The target is a CBS domain-containing protein from Bacteriovoracales, possibly a single domain of it.

Target sequence: MENMTANMYVISNLTFLAPESTVFDAYERMKRDQIHHIPVVANGEAIGIISDRDLQFVTLAGNSQNIKCKDIMTEAPVIVDTTTPLTDVADLMIGKKVNSVLINNSEGKVVGIFTSTDALKLLATQK

Starting nanobody (VHH), numbered sequentially like the target: QVQLQESGGGLVQAGGSLRLSCAASGNPRLIATMGWYRQAPGKEREFVAAILRGGITLYADSVKGRFTISRDNAKNTVYLQMNSLKPEDTAVYYCASKGGAYWGQGTQVTVSS

Backbone model:
């Protein structure tokens, strides 16, 4: 259990969005894939992350087809590599006060995401 | 690590104006989008206005044309100019960032008829 690493959260068909994608696209992808965080990727690199909370201002104003992900995303996402122990990931999330981190492979590609919800689910399974 | 502090609330007659301020501090990544919600007694919190990255502004239909949101990036301060106030605008106004993930303590606005 203590040797669990970020590799456990690598996803083979990771959903990501372009900075020019609309908030409507982000909302639809979150609903379709039942996820709450999506990396924003430009030129193969993560430049931001969007959560369902980030969409609220735009959706409540009824403007989700006109506003782009780059206008609401959190820039400079926190990134770990696949070998990072999950306990270190959790410490990093607490220290940086973030609810998600992105996971890069050795080639610098975003291959996964680990969220606060993932941490809670993991704890719940360790009866 | 976000601190949001509202000011500028008070009592005003219908038809009058108030300007609310929200001073923000903390992680710049978490205060890049900011806005206002309000909550009247016995009602749910409702969206009022937001200002996004690059200065894009959004408004609830109930306040369009009467309220203007703006930001002074040098001061990390967001303003809500409220004109043509109505009694139904009476509420506690909350500054918020990151779509409502972070909140201030609120400032009371009371509009008398």

All structures and binding effects described here come from computational prediction, and none has been measured.

The first round makes A101N in the binder's CDR3, where Ala101 only grazes the target's Arg53. If this mutation were made, binding would be expected to suffer, so the starting design remains the reference. Asn101 does rest against that arginine, but the closer contact of a neutral amide apparently brings no benefit.

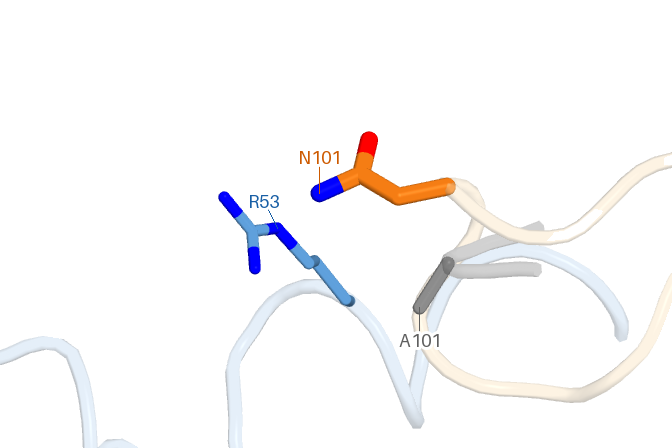
A101N beside target Arg53, with the old side chain in gray, the new one in orange and the target in blue. The close-ups each come from a single predicted structure, whose polar contacts are dashed; the text goes by what most predictions agree on, which may be fewer bonds.

L58I alters a CDR2 leucine that lies against the target's Val58, Ala61, Asn63 and Ile67. The prediction is that it may render the binder far less potent at binding than the reference. No reliable binding pose emerges. Isoleucine is just as hydrophobic but branches closer to the backbone, which suggests that this patch is sensitive to shape.

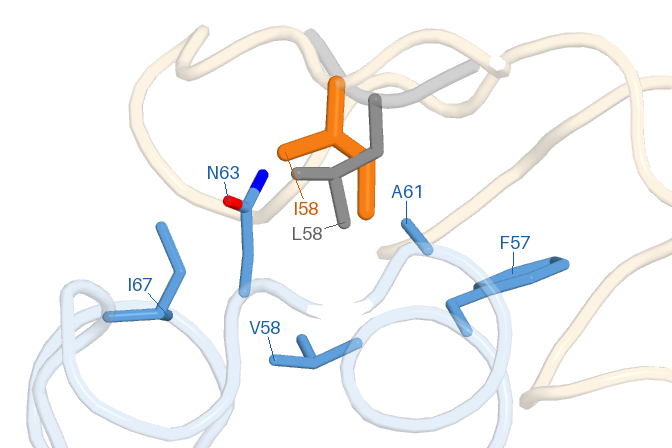
L58I with target Phe57, Val58, Ala61, Asn63 and Ile67.

A32P changes a CDR1 alanine that has no consistent contact with the target. The variant is predicted to enhance affinity and becomes the reference. Pro32 makes no consistent contact at this stage either, while the binder's Gln1 leaves target Lys97 and its Arg29 leaves target Ala76. The contacts do not explain the gain, though proline may stiffen the loop in a useful conformation.

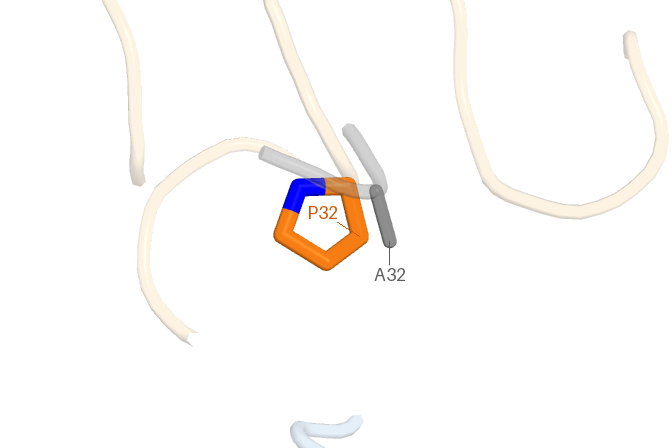
A32P, with no target residue near enough to be drawn.

In CDR3, A96Y replaces an alanine that sits against the target's Phe57. Bearing this mutation, the binder is predicted to bind much less strongly, and the reference stands. The complex cannot be modelled with confidence. The likely difficulty is space, since a tyrosine ring needs far more room beside Phe57 than a methyl group does.

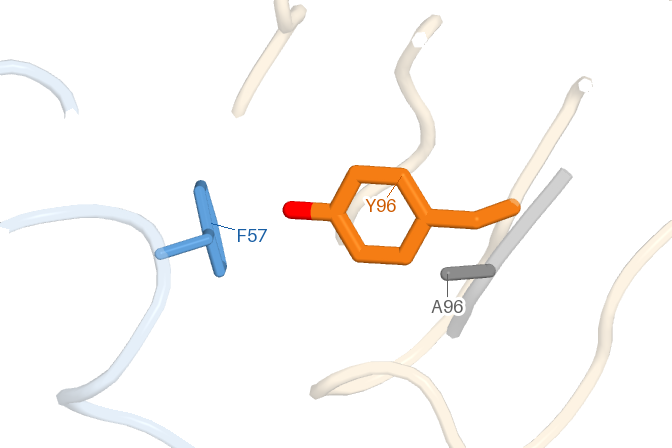
A96Y with target Phe57.

The next round tests L52K in CDR2, where Leu52 meets the target's Ile67 and Ile72. The computed outcome is a large loss of binding, and the mutation is dropped. The variant finds no dependable pose, plausibly because a charged amine is poorly accommodated between hydrophobic side chains.

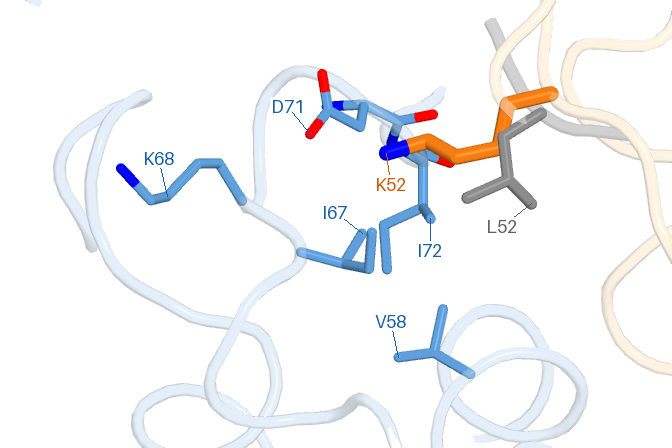
L52K superposed on the earlier design's pose, with target Val58, Ile67, Lys68, Asp71 and Ile72.

Gly35 of the binder's CDR1 just brushes target Phe57, and G35Y gives it an aromatic side chain. When this is introduced, the modelled complex is far weaker, so glycine stays. No convincing pose is found. The new ring may occupy space that Phe57 needs.

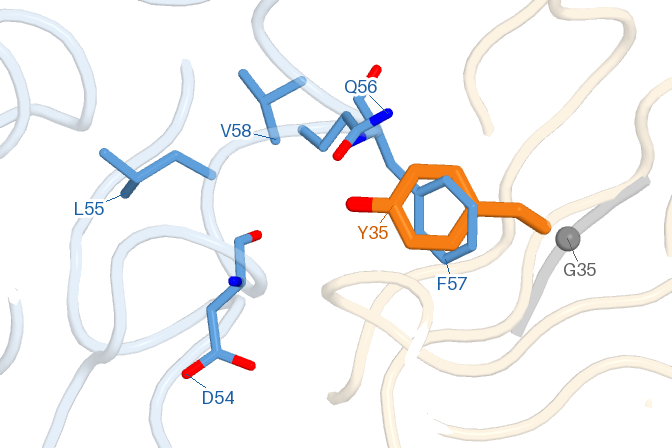
G35Y superposed on the earlier design's pose, with target Asp54, Leu55, Gln56, Phe57 and Val58.

G35S places a much smaller side chain at the same site on the edge of Phe57. Were it made, binding is predicted to be severely compromised, and the reference is unchanged. Again the binder cannot be placed reliably. Taken with tyrosine, this suggests that position 35 has almost no room for a side chain, or that the backbone there depends on glycine.

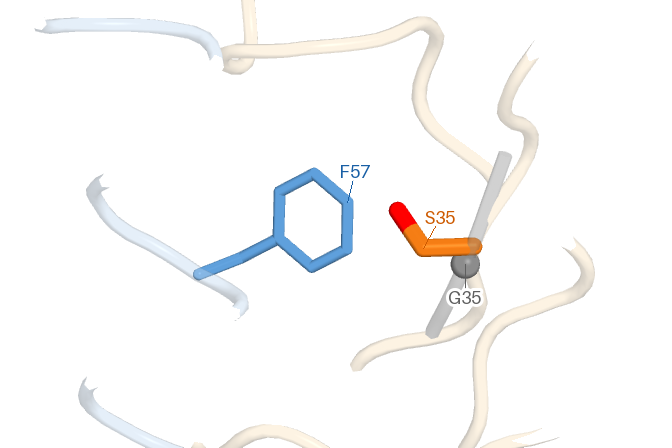
G35S with target Phe57.

T33P changes the CDR1 threonine that touches both Phe57 and Ile72 of the target. By prediction, it may leave the binder much less potent than the reference, and it is not kept. The pose becomes uncertain. Proline removes the backbone NH and restricts the chain, which could displace a residue that bridges two hydrophobic parts of the site.

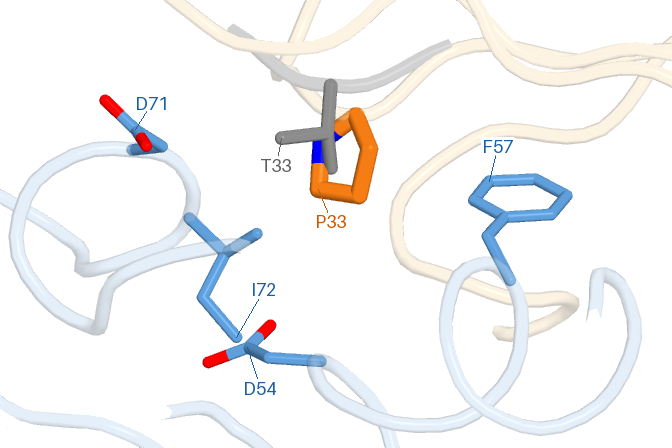
T33P with target Asp54, Phe57, Asp71 and Ile72.

In the current reference, Arg29 of CDR1 lies against target Thr74 and hydrogen-bonds to the backbone of Ala76. The R29T variant is computed to reduce affinity and is set aside. Thr29 keeps no lasting hold on the target, and the binder also loses the contacts of Leu58 with target Ile67 and of Ala96 with target Phe57. Threonine is probably too short to reach the loop that arginine holds.

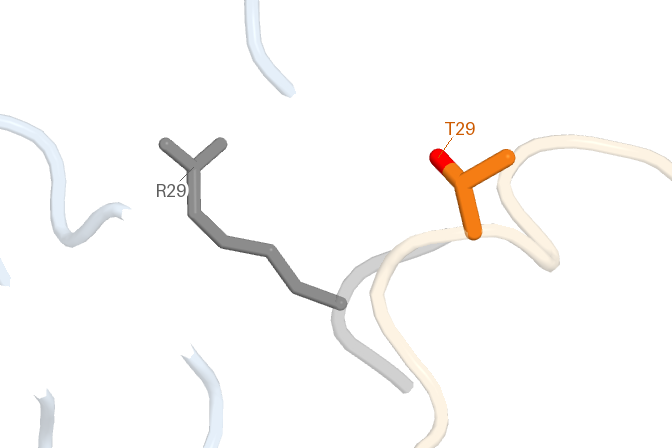
R29T, with the old binder superposed on the new pose and no target residue within drawing range.

L52Y puts an aromatic ring in place of the binder leucine that contacts target Ile67 and Ile72. With this mutation the binder is expected to bind less strongly, so Leu52 is retained. Tyr52 hydrogen-bonds to the backbone of target Asp54 and lies against Asp54, Phe57, Val58 and Ile72. The binder's Leu58 also reaches Phe57, and its Gly99 backbone bonds to target Gln56. However, binder Arg29 lets go of Thr74 and Ala76, and binder Arg53 loses its backbone-to-backbone hydrogen bond with target Asp71. The ring seems to shift the binder, and the new contacts do not repay those it displaces.

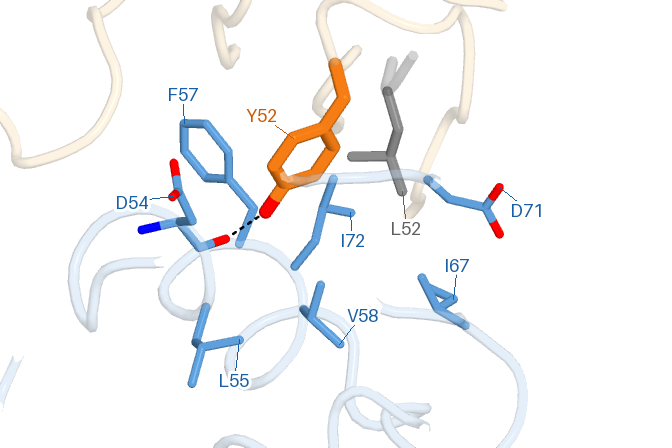
L52Y with target Asp54, Leu55, Phe57, Val58, Ile67, Asp71 and Ile72.

R29K keeps a positive charge at the binder position that engages target Thr74 and Ala76. The predicted result for target engagement is a loss, and the reference holds. Like threonine, lysine makes no persistent contact, and the Leu58 and Ala96 contacts with target Ile67 and Phe57 again disappear. The salt bridge from binder Lys98 to target Asp54 goes too. Charge alone is evidently insufficient, and this pose may rely on the reach and hydrogen-bonding geometry of arginine.

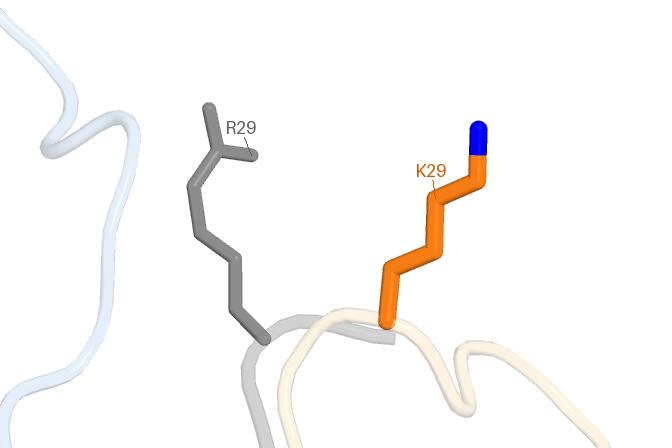
R29K, with the old binder superposed on the new pose and no target residue close enough to show.

A101E returns to the CDR3 alanine, which in this reference rests against the target's Arg53. When it is introduced, the predicted complex is tighter, and the variant becomes the reference, carrying A32P+A101E. Glu101 keeps the arginine contact and adds a hydrogen bond to target Asn99, although binder Leu58 slips off target Ile67. A carboxylate near a positive side chain may supply an attraction that asparagine cannot.

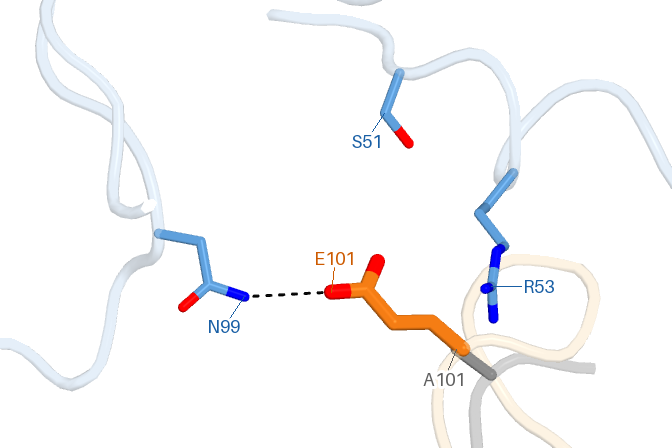
A101E with target Ser51, Arg53 and Asn99.

M34Y changes a CDR1 methionine that only skims target Phe57. If it were made, binding would be expected to improve, and A32P+M34Y+A101E is the new reference. Tyr34 has equally little contact with Phe57, and binder Arg29 loses its hydrogen bond to target Ala76. The interface thus offers no explanation. This position usually faces the nanobody core, so an effect on the support of CDR1 is possible.

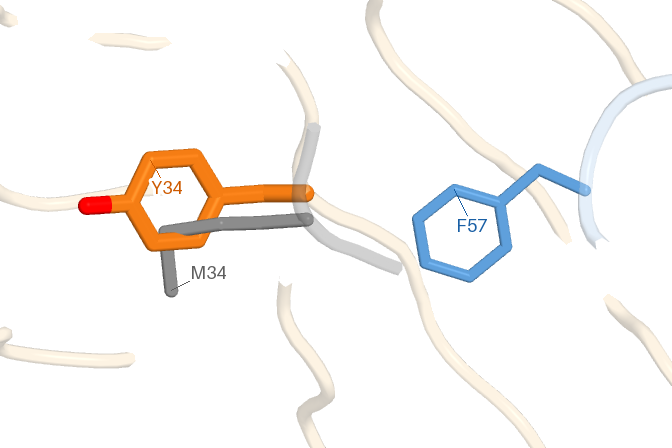
M34Y with target Phe57.

T33S removes a methyl group from the binder threonine that spans target Phe57 and Ile72. The modelled effect is a binder less potent than the reference, so threonine stays. Ser33 still touches Phe57 but no longer Ile72. Together with the proline result, this implies that the position needs both its methyl group and an unconstrained backbone.

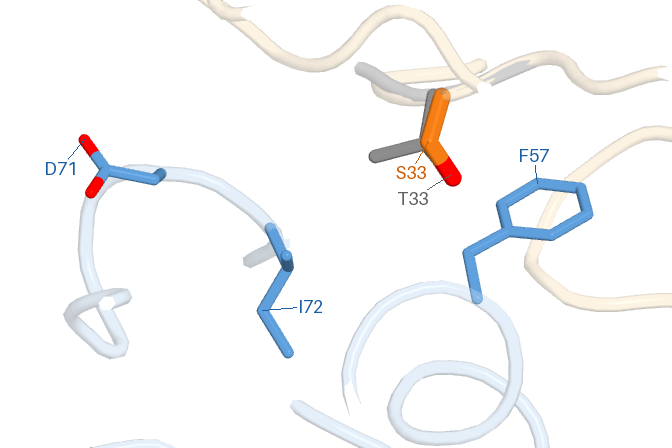
T33S with target Phe57, Asp71 and Ile72.

R53Y replaces the binder's own Arg53, in CDR2. This residue hydrogen-bonds to the backbone of target Lys70 and Met73, pairs backbone to backbone with Asp71, lies against Asp71 and Glu75, and forms a salt bridge with Glu75. The mutation is predicted to reduce affinity greatly and is discarded. No trustworthy pose remains, presumably because tyrosine supplies neither the positive charge nor the spread of hydrogen-bond donors that this stretch of the target accepts.

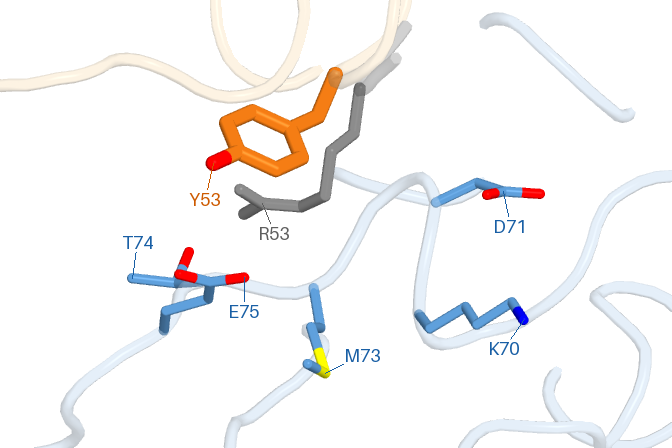
R53Y with target Lys70, Asp71, Met73, Thr74 and Glu75.

E101L removes the charge from binder Glu101, which in the current model sits near the like-charged Asp54 of the target. Carrying leucine, the binder is computed to bind less strongly, and glutamate is kept. Leu101 rests against target Arg53, and binder Leu58 regains target Ile67. Since alanine, asparagine and leucine can all touch that arginine, the advantage of glutamate probably lies in its charge or hydrogen bonding, despite the nearby aspartate.

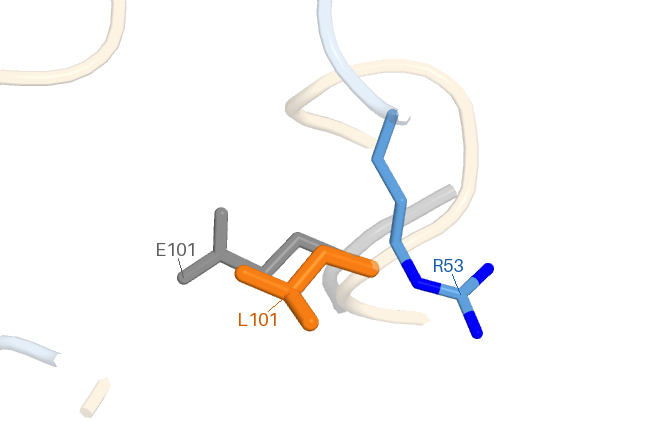
E101L with target Arg53.

L52I exchanges the binder leucine on target Ile67 and Ile72 for its isomer. The predicted outcome is a large loss of binding, leaving the reference in place. Ile52 touches the same residues, yet binder Arg53 loses its backbone pairing with target Asp71, binder Ile56 leaves Asp71, and the salt bridge between binder Lys98 and target Asp54 breaks. As with tyrosine, a different shape here appears to unsettle contacts elsewhere.

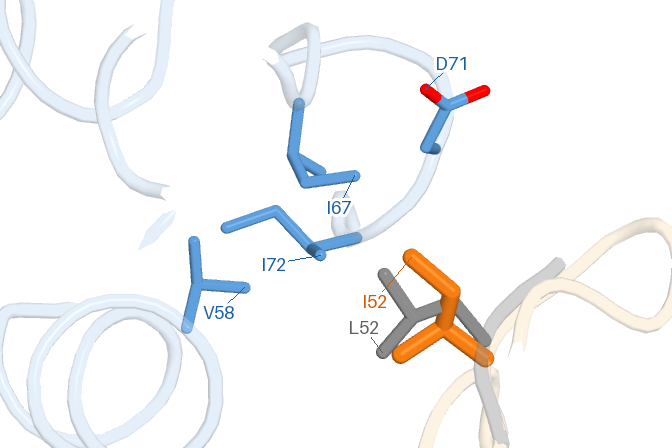
L52I with target Val58, Ile67, Asp71 and Ile72.

R29S revisits binder Arg29, which by now has no stable contact with the target. With serine introduced, the modelled complex is about as tight as before, and the reference keeps its arginine. Ser29 makes no stable contact either. The contrast with threonine and lysine probably reflects the changed background, as those mutations removed an arginine that was still engaged.

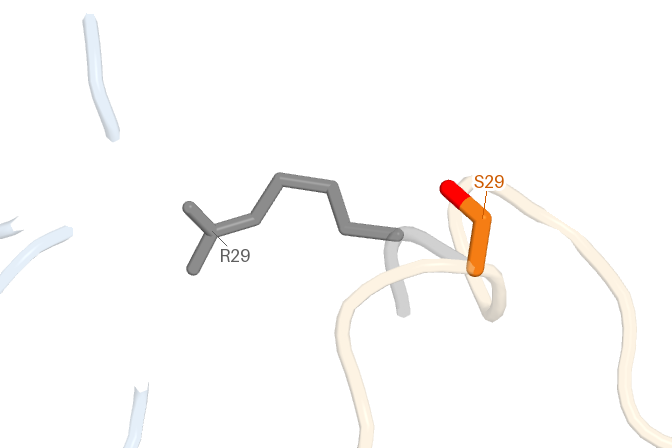
R29S, with the old binder superposed on the new pose and no target residue near enough to appear.

L58D introduces a negative charge where the binder's leucine contacts target Val58, Ala61 and Asn63. Binding would be expected to deteriorate sharply, and the mutation is not adopted. The variant yields no credible pose. Aspartate is short and costly to remove from water, and alongside the isoleucine result this suggests a need for both the hydrophobicity and the shape of leucine.

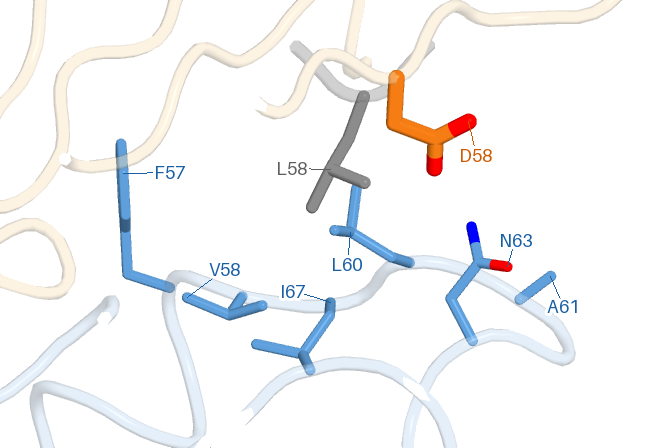
L58D with target Phe57, Val58, Leu60, Ala61, Asn63 and Ile67.

The best design overall is A32P+M34Y+A101E, which has a confidently modelled interface and is predicted to bind far better than the starting nanobody.

Its sequence is: QVQLQESGGGLVQAGGSLRLSCAASGNPRLIPTYGWYRQAPGKEREFVAAILRGGITLYADSVKGRFTISRDNAKNTVYLQMNSLKPEDTAVYYCASKGGEYWGQGTQVTVSS

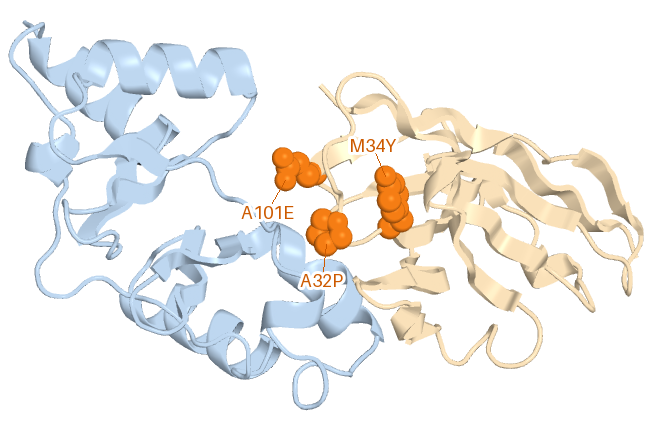
The final complex, with the target in pale blue, the binder in pale orange and the side chains that differ from the start as orange spheres.

The predictions favor a binder that fits closely around the target's helical Phe57. Binder Thr33, Tyr37, Phe47, Ala50 and Ala96 surround this ring, with the two framework aromatics, which were not varied, also covering target Leu60. The space is best preserved by glycine at binder position 35, alanine at 96 and threonine at 33. The adjoining hydrophobic surface favors leucine specifically, at position 52 against target Ile67 and Ile72 and at position 58 against target Val58, Ala61 and Asn63.

Around this core, the models favor arginine at binder position 53, to engage target Glu75 and the backbone of Lys70, Asp71 and Met73. The untested Lys98 of the binder links to target Asp54 and Thr74, and glutamate is the preferred residue of those tried at 101. In CDR1, predicted binding benefits from Tyr34 and from Pro32, which in the final model rests on target Ile72 and Met73, while position 29 seems to matter only when it reaches the target. The changes to avoid are added bulk beside Phe57, proline or serine at 33, charge or altered branching at either leucine, and loss of the CDR2 arginine.